Scientist: The target is a YgaB-like protein from Bacillaceae, with this sequence: MDLFEHLVNEQLKTMDKLLFLHSEIERCQAIEKQLIELQQEAKLQSIQEEIRQMKRQLKEIQKMFEKQTEEVILSYQNERRHTREPSSTR

The starting binder is this nanobody: EVQLVESGGGLVQPGGSLRLSCAASGFNFKRRLMSWVRQAPGKGLEWIGTIIVLGIIFYNPSLKSLVTISRDNSKNTLYLQMNSLRAEDTATYYCAALIRRDVGGGEYPALYWGQGTTVTVSS

The predicted pose of the binder on its target:
């Protein structure tokens, strides 16, 4: 597996983690909104802590994705792996 | 065929703003990971930001306050809004798309680039 392909695969794995975590934060934020409306303060504090933890995780995964994206770009430039049109299935 | 055509570059005064466009064709625009990248004269590539599926956008932290990426899926066009431009923002700006194709025996990732559009910030 060449370097460009390897770096792309790692970038896309990180993207999958990003998308999952982003959707989980949205789900928990919807729960948070309901708990505010219901004035469920004890449960609200718990969900807010969970959202905070996930946002910290997302921040770290975002930093990884940014680094991997730069690595993909640099591997293409440095190796002069020209875009060869992939063999397409007709 | 895959085509990416950047436009909107030109001469701008320090402190000015520009919006760059990237017209795309030949692939499923809204499903692809797309990036803005720049290269200042005599320098290497610098990643600006990336938009992925669902419209989620990631920025180079050092440029985040200066740029905004958006897209219009009905026009297959990616945008880069730049504000408060400085001389060090003088560069050729490229859009790029990561396109994967399934063929017998595996996937073949490819990074397609446009020809670039040049931004010159005079000072």
């Amino acid at each position: 597996m060449d370097l460009f392909e390897h770096l792309v695969n790692e970038q896309l794995k990180t993207m999958d983690k990003l998308l999952f975590l982003h959707s989980e934060i949205e789900r928990c934020q919807a729960i948070e909104k309901q708990l505010i409306e219901l004035q469920q303060e004890a449960k609200l504090q718990s969900i807010q802590e969970e959202i905070r933890q996930m946002k910290r995780q997302l921040k770290e995964i975002q930093k990884m994705f940014e680094k991997q994206t730069e690595e993909v770009i640099l591997s293409y430039q440095n190796e002069r792996r020209h875009t060869r049109e992939p063999s397409s299935t007709r | 065929e895959v085509q990416l055509v950047e436009s909107g570059g030109g001469l701008v005064q320090p402190g000015g703003s520009l919006r760059l466009s990237c017209a795309a064709s030949g692939f499923n625009f809204k499903r692809r990971l797309m990036s803005w990248v720049r290269q200042a004269p005599g320098k290497g590539l610098e990643w600006i930001g990336t938009i992925i599926v669902l419209g989620i956008i990631f920025y180079n932290p050092s440029l985040k306050s200066l740029v905004t990426i958006s897209r219009d899926n009905s026009k297959n066009t990616l945008y880069l809004q730049m504000n408060s431009l400085r001389a060090e923002d003088t560069a050729t700006y490229y859009c790029a798309a990561l396109i994967r194709r399934d063929v017998g025996g595996g996937e073949y990732p490819a990074l397609y680039w446009g020809q670039g559009t040049t931004v010159t910030v005079s000072s």

Colleague: All structures and binding effects here are computed estimates that only experiments could confirm.

Scientist: With each chain numbered sequentially, is the nanobody mutant carrying Phe58Arg, Arg101His and Pro109Ala predicted to bind better than the start?

Colleague: No, it is predicted to be far worse, so the start remains the running best. The binder's Phe58, in CDR2, rests against target Leu18, Gln62 and Phe65. In CDR3, Pro109 meets target Phe4, Glu5 and Val8, while Arg101 only grazes target Ser88. The mutant cannot be placed reliably. Putting a charge beside hydrophobic residues may be costly, but the three replacements cannot be judged separately.

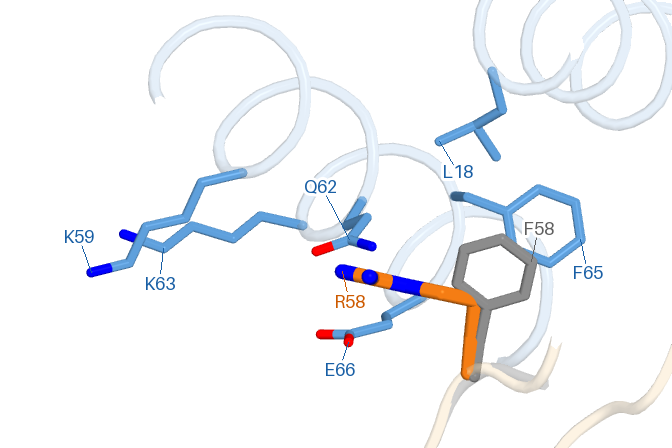
Phe58Arg, overlaid on the earlier pose near target Leu18, Gln62 and Phe65, with the old side chain gray, the new one orange and target residues blue. In every panel, a dashed line is a polar contact in that particular model; the text follows the consensus of the predictions, so the two can differ.

Scientist: Explain what Ile52Trp does to binding.

Colleague: It severely impairs predicted binding. Ile52, in CDR2, fits against target Met15, Leu19 and Phe65, and with tryptophan no dependable complex emerges. Both side chains are hydrophobic, so the likely problem is the bulk of the indole ring.

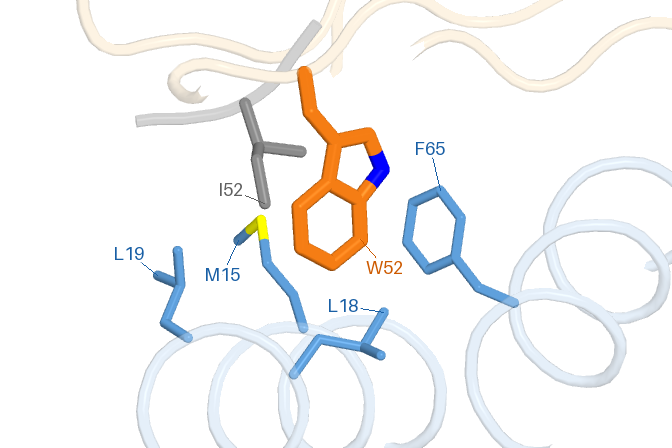
Ile52Trp beside target Met15, Leu18, Leu19 and Phe65.

Scientist: Is Leu98Tyr likely to be harmful to binding?

Colleague: Yes, it is predicted to be very harmful. Leu98, in CDR3, makes a hydrophobic contact with target Val8. The mutant's position on the target is uncertain, perhaps because this spot cannot accommodate a longer, rigid side chain with a polar tip.

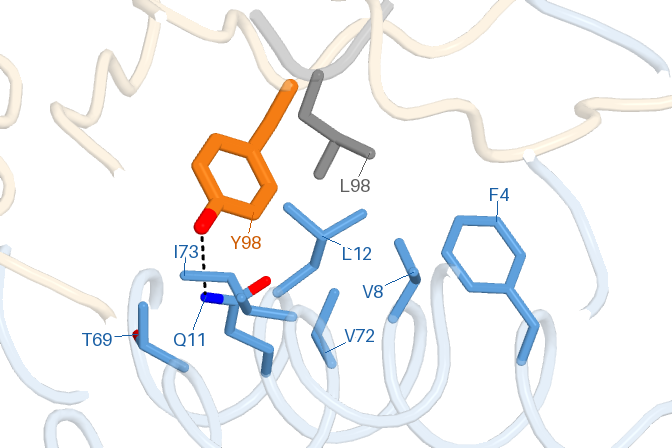
Leu98Tyr with target Val8, Gln11, Leu12 and their neighbors.

Scientist: What does Leu33Gln do to affinity for the target?

Colleague: It raises predicted affinity, making this mutant the running best. Leu33, in CDR1, lies against target Phe65, whereas glutamine forms a hydrogen bond to target Gln11. The binder also shifts, and its framework Leu45 loses contact with target Ile73. An amide can both donate and accept hydrogen bonds, and pairing it with another amide plausibly outweighs the lost packing.

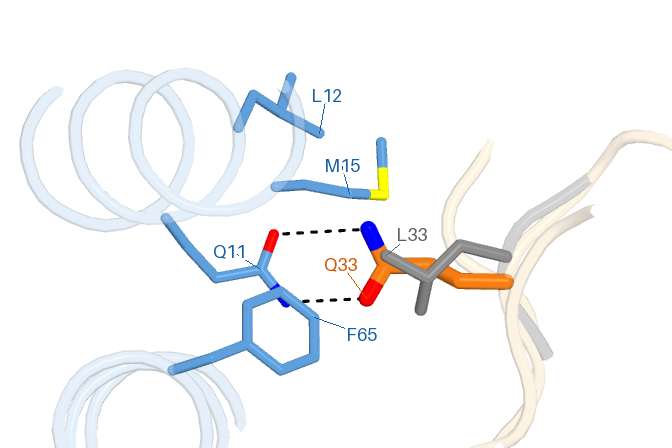
Leu33Gln among target Gln11, Leu12, Met15 and Phe65.

Scientist: Is a mutant adding Ser35Gly, Leu54Phe and Tyr108Asp predicted to be the better binder?

Colleague: No, it is predicted to be worse. Gly35, in CDR1, loses serine's faint contact with target Ile73, while Phe54, in CDR2, sits more fully on target Leu19 than leucine does. In CDR3, Tyr108 skims target Glu5 and Arg81, and aspartate brings a like charge close to that glutamate. Elsewhere, binder Arg100 gains a hydrogen bond to target Asn9, and binder Trp47 leaves target Glu70. Charge repulsion may contribute, though it is not tested alone.

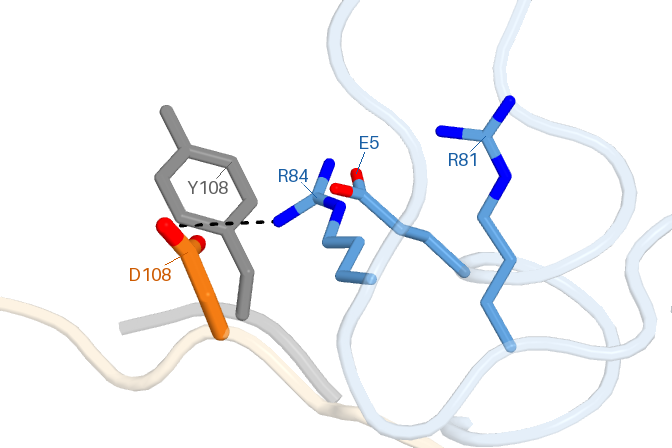
Tyr108Asp with target Glu5, Arg81 and Arg84.

Scientist: Explain what Arg101Leu and Tyr108Glu do together.

Colleague: They leave predicted binding about unchanged, and neither is kept. CDR3 position 101 has no lasting target contact with either side chain, and Glu108 gives up only tyrosine's light touch on target Glu5 and Arg81. A negative charge at 108 therefore need not be damaging in itself.

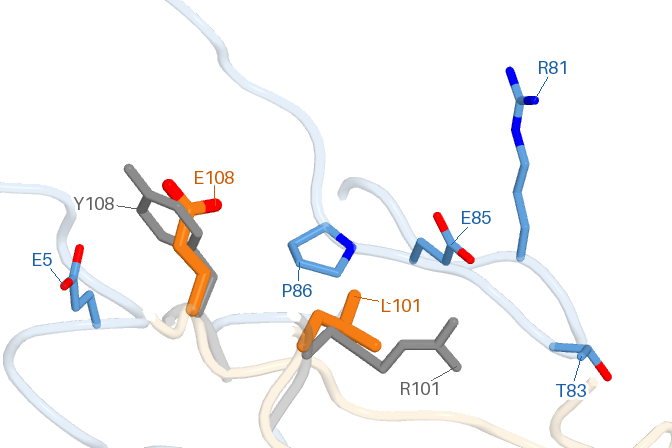
Tyr108Glu and Arg101Leu with target Glu5, Arg81, Thr83 and Glu85.

Scientist: Is Ile52Tyr likely to harm binding?

Colleague: Yes, a large loss is expected. In the running best, Ile52 nestles against target Met15 and Phe65, but the tyrosine mutant has no trustworthy bound arrangement. Together with the tryptophan result, this suggests that the site suits a compact aliphatic side chain better than a large ring.

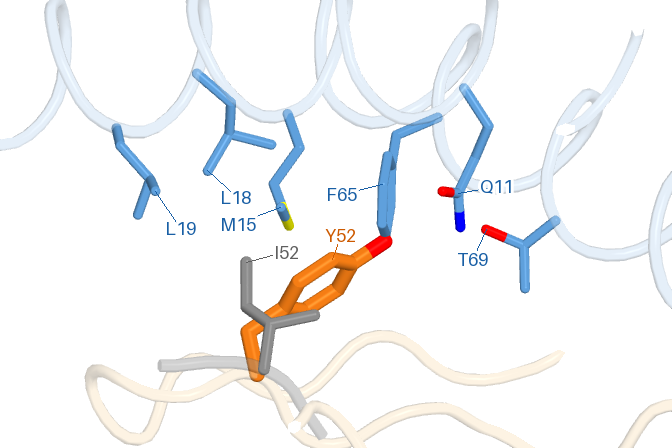
Ile52Tyr, overlaid on the earlier pose near target Met15, Leu19 and Phe65.

Scientist: What do Gln33Tyr, Ile56Leu and Tyr108Asp do to affinity?

Colleague: They lower predicted affinity sharply. They remove the amide that bonds to target Gln11, reshape the CDR2 side chain lying on target Leu18 and His22, and put an acid where tyrosine brushes target Glu5 and Arg81. The modelled complex is too uncertain to show new contacts. Losing Gln33 is a reasonable suspect, but the other replacements could share the blame.

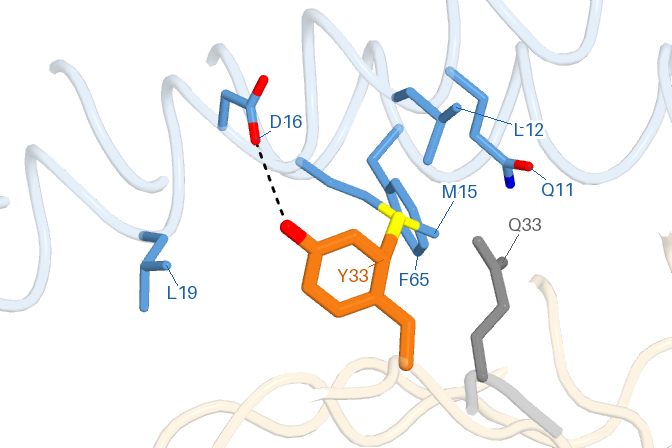
Gln33Tyr near target Gln11, Leu12, Met15 and Phe65.

Scientist: Is the Leu111Asp mutant predicted to bind better?

Colleague: No, the prediction is far worse. Leu111, in CDR3, contacts target Phe4, Ile73 and Tyr76. Aspartate keeps only the Phe4 contact, and the binder moves. A short, charged side chain probably covers this hydrophobic patch poorly and pays a price for shedding water there.

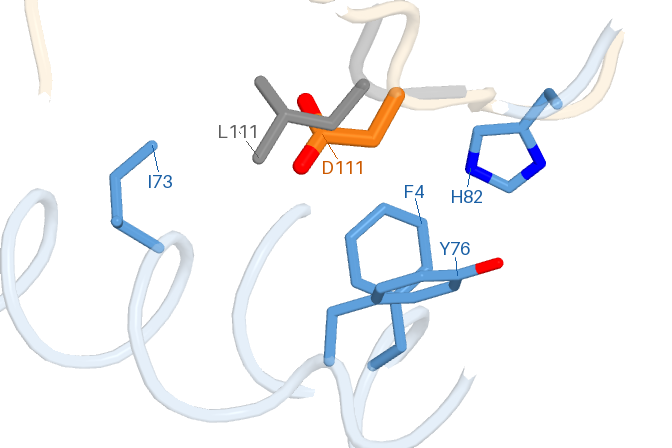
Leu111Asp with target Phe4, Ile73 and Tyr76.

Scientist: Explain how Gln33Leu, Val53Pro and Gly106Glu affect binding.

Colleague: They impair modelled binding. Leu33 returns to target Phe65 at the expense of the hydrogen bond to target Gln11. In CDR2, Val53 rests on target Leu19, while proline only grazes that residue and Met15. Position 106, in CDR3, has no steady partner either way. The binder shifts, and its Leu45 regains target Ile73 and makes a backbone hydrogen bond to target Gln77. Those gains apparently fail to offset the losses at 33 and 53.

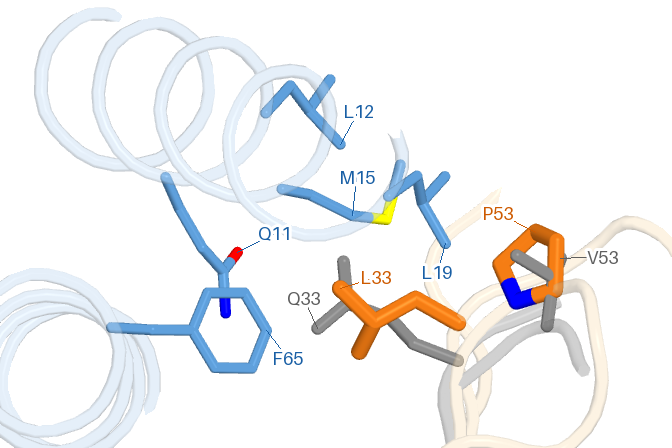
Gln33Leu and Val53Pro with target Gln11, Met15, Leu19 and Phe65.

Scientist: Are Ile52Leu, Ile56His and Phe58Met likely to be harmful?

Colleague: Yes, they are predicted to do severe harm, leaving no reliable binding orientation. In the running best, Ile52 meets target Met15 and Phe65, Ile56 meets target Leu18 and His22, and Phe58 spans target Leu18, Gln62, Phe65 and Glu66. Changing branching, polarity and ring shape at once may spoil the fit of CDR2, even though leucine and methionine are still hydrophobic.

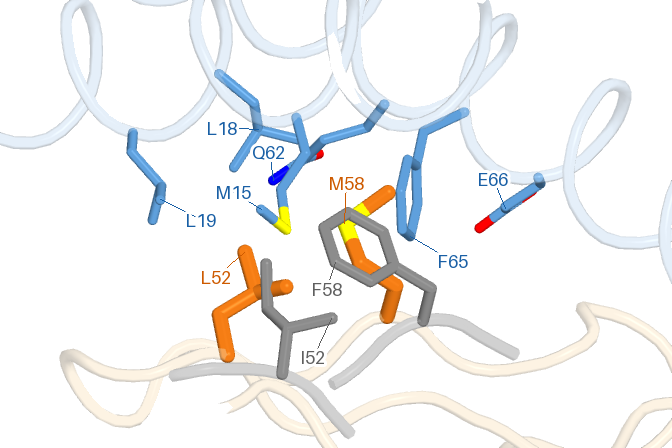
Phe58Met and Ile52Leu with target Met15, Leu18, Gln62 and Phe65.

Scientist: What do Pro109Tyr and Tyr112Thr do to affinity?

Colleague: They raise computed affinity, and both CDR3 replacements join Gln33 in the running best. Pro109 lies on target Phe4, Glu5 and Val8, whereas tyrosine, with the binder repositioned, covers target Val8 and Leu12. Thr112 gives up tyrosine's contact with target Arg84. The broad ring at 109 may suit that aliphatic stretch of helix, but the credit belongs to the pair.

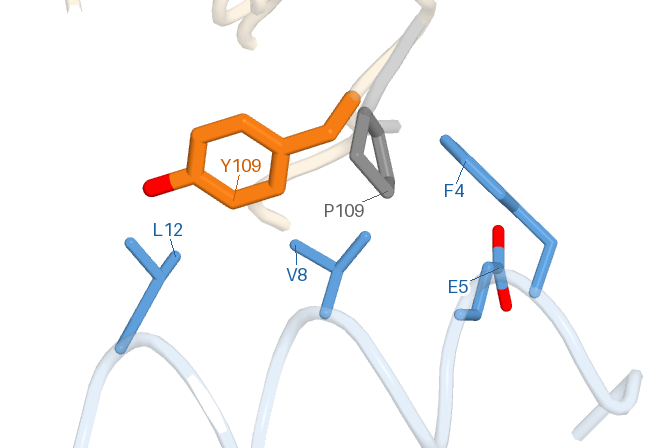
Pro109Tyr beside target Phe4, Glu5, Val8 and Leu12.

Scientist: Is the Leu54Trp mutant predicted to be the better binder here?

Colleague: No, it is predicted to be comparable, so Leu54 stays. Leucine hardly reaches target Leu19, while tryptophan lies against both target Leu19 and His22. The contacts do not explain why this extra packing brings no benefit.

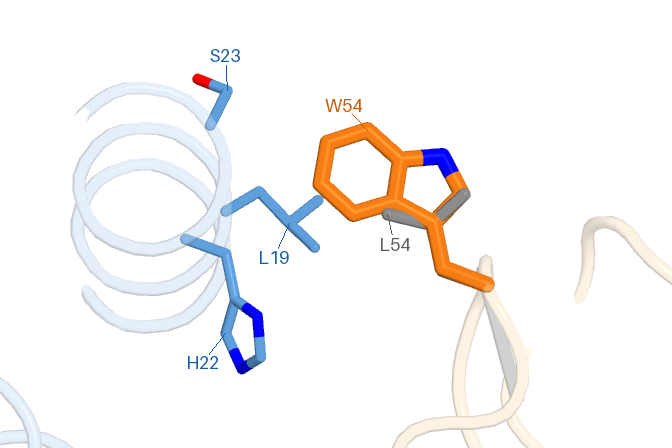
Leu54Trp near target Leu19, His22 and Ser23.

Scientist: Explain what Met34Val, Ile56Leu and Tyr108Arg do to binding.

Colleague: They enhance predicted binding, and all three enter the running best. Position 34, in CDR1, has no stable target contact before or after. Leu56 keeps isoleucine's contact with target His22, and Arg108 loses tyrosine's slight touch on target Glu5. Meanwhile, binder Gln33 gains packing against target Met15, and binder Thr50 parts from target Thr69. The benefit may be indirect, since the replaced residues' own contacts do not account for it.

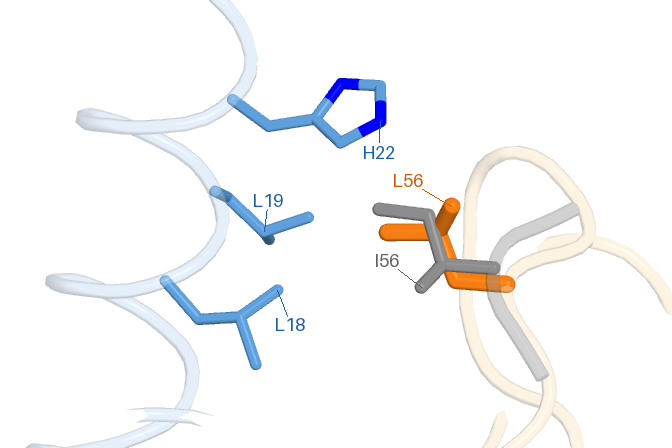
Ile56Leu beside target Leu18, Leu19 and His22.

Scientist: Are Gln33Phe and Tyr109Pro likely to hurt binding?

Colleague: Yes, the expected harm is large. Phe33 touches target Gln11, Leu12, Met15 and Phe65, but cannot make glutamine's hydrogen bond. Pro109 goes back to target Phe4, Glu5 and Val8, abandoning Leu12, and binder Leu54 settles onto target Leu19. Broader hydrophobic contact seems a poor substitute for the amide at 33, the ring at 109, or both.

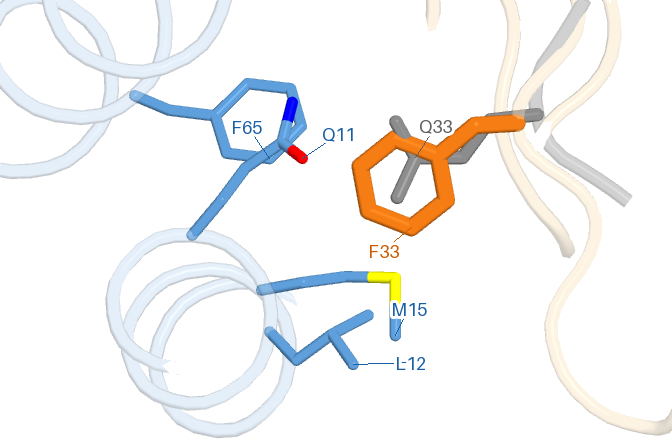
Gln33Phe among target Gln11, Leu12, Met15 and Phe65.

Scientist: What do Phe58Ser, Arg101Phe and Leu111Phe do to affinity?

Colleague: They lower predicted affinity. Ser58 retains target Phe65 but loses Leu18, Gln62 and Glu66. Position 101 still has no steady partner. Phe111 keeps target Phe4 and Tyr76 and adds Val72 and Ile73. Elsewhere, binder Gln33 and Val53 lose their packing against target Met15 and Leu19, respectively. Shrinking residue 58 may cost more than the larger residue at 111 can recover.

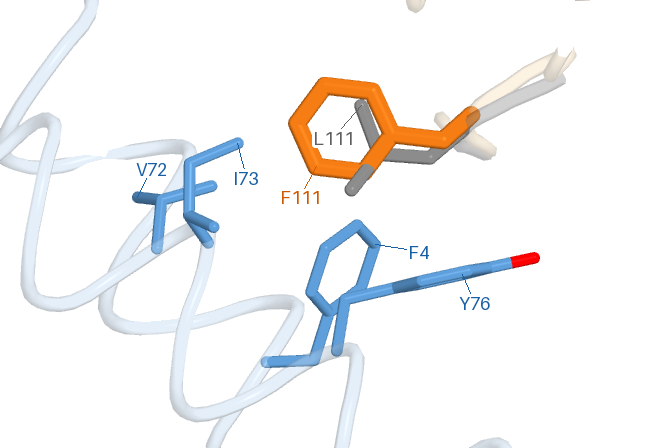
Leu111Phe with target Phe4, Val72, Ile73 and Tyr76.

Scientist: Is the Ala110Ser mutant predicted to bind better?

Colleague: No, predicted binding is about the same, and alanine stays. This CDR3 residue just brushes target Phe4, and serine adds only glancing contacts with target Tyr76 and Arg80. Its hydroxyl appears to find no firm partner.

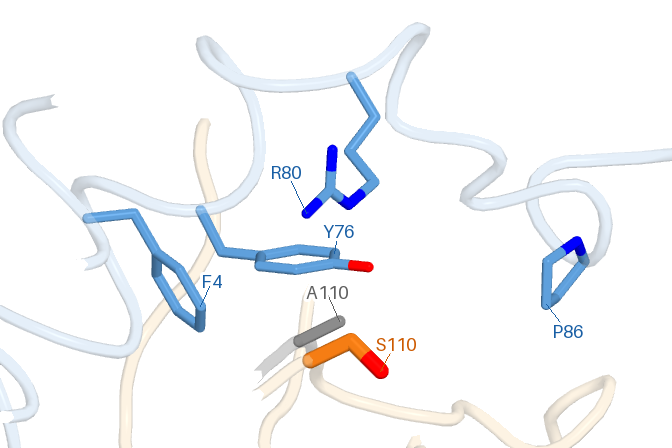
Ala110Ser near target Phe4, Tyr76 and Arg80.

Scientist: Explain what Val53Ala, Phe58Leu and Ala110Val do to binding.

Colleague: They greatly impair computed binding. Ala53 still contacts target Leu19, and Val110, like alanine, only skims target Phe4. Leu58 keeps target Leu18, Gln62 and Phe65 but loses Glu66, while binder Leu54 gains packing against target Leu19. Smaller side chains at 53 and 58 may fit less snugly, though such modest contact changes do not explain the size of the drop.

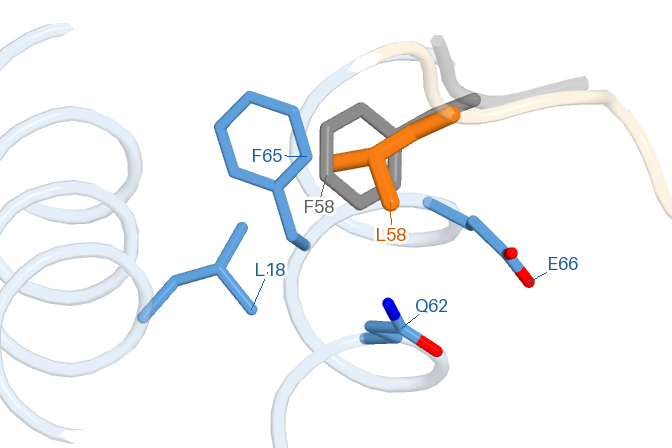
Phe58Leu beside target Leu18, Gln62, Phe65 and Glu66.

Scientist: Which design ranks highest overall?

Colleague: The one carrying Leu33Gln, Met34Val, Ile56Leu, Tyr108Arg, Pro109Tyr and Tyr112Thr. It has a confidently modelled interface and is predicted to bind far better than the start. Its sequence is: EVQLVESGGGLVQPGGSLRLSCAASGFNFKRRQVSWVRQAPGKGLEWIGTIIVLGLIFYNPSLKSLVTISRDNSKNTLYLQMNSLRAEDTATYYCAALIRRDVGGGERYALTWGQGTTVTVSS

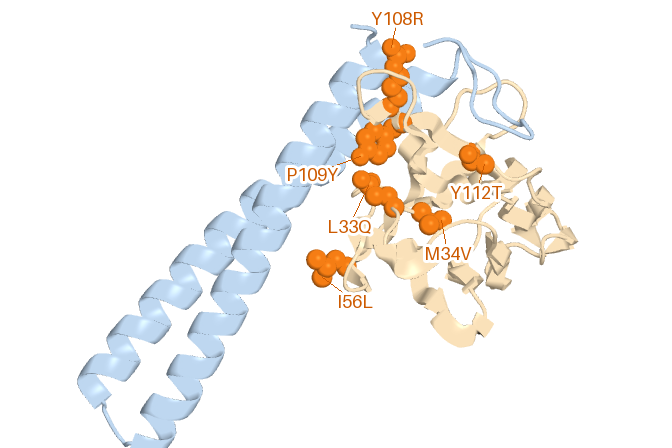
The whole final complex, with the target pale blue, the binder pale orange and side chains that differ from the start as orange spheres.

Scientist: What does this target want from a binder?

Colleague: The predictions favor a closely fitted, mostly hydrophobic surface against its helices, with a polar partner for target Gln11. Binder Gln33 supplies that partner, and it is the only gain traced to a single replacement.

In CDR2, they favor compact Ile52 against target Met15 and Phe65, aromatic Phe58 across target Leu18 and Phe65, and aliphatic Val53 and Leu56 on target Leu19 and His22. In CDR3, they favor Leu98 on target Val8, Tyr109 over target Val8 and Leu12, and Leu111 against target Phe4 and Tyr76. The preferences at 53, 56, 58 and 109 are less certain because they rest on combined replacements. The binder's framework Val37, Leu45, Trp47 and Trp113, never varied here, line the target helix from Glu66 to Gln77.

The predictions argue against large aromatics at binder position 52, tyrosine at 98 and aspartate at 111, and every mutant that gives up Gln33 or Phe58 fares worse. Extra contact alone, as with tryptophan at 54, is not enough to improve predicted binding.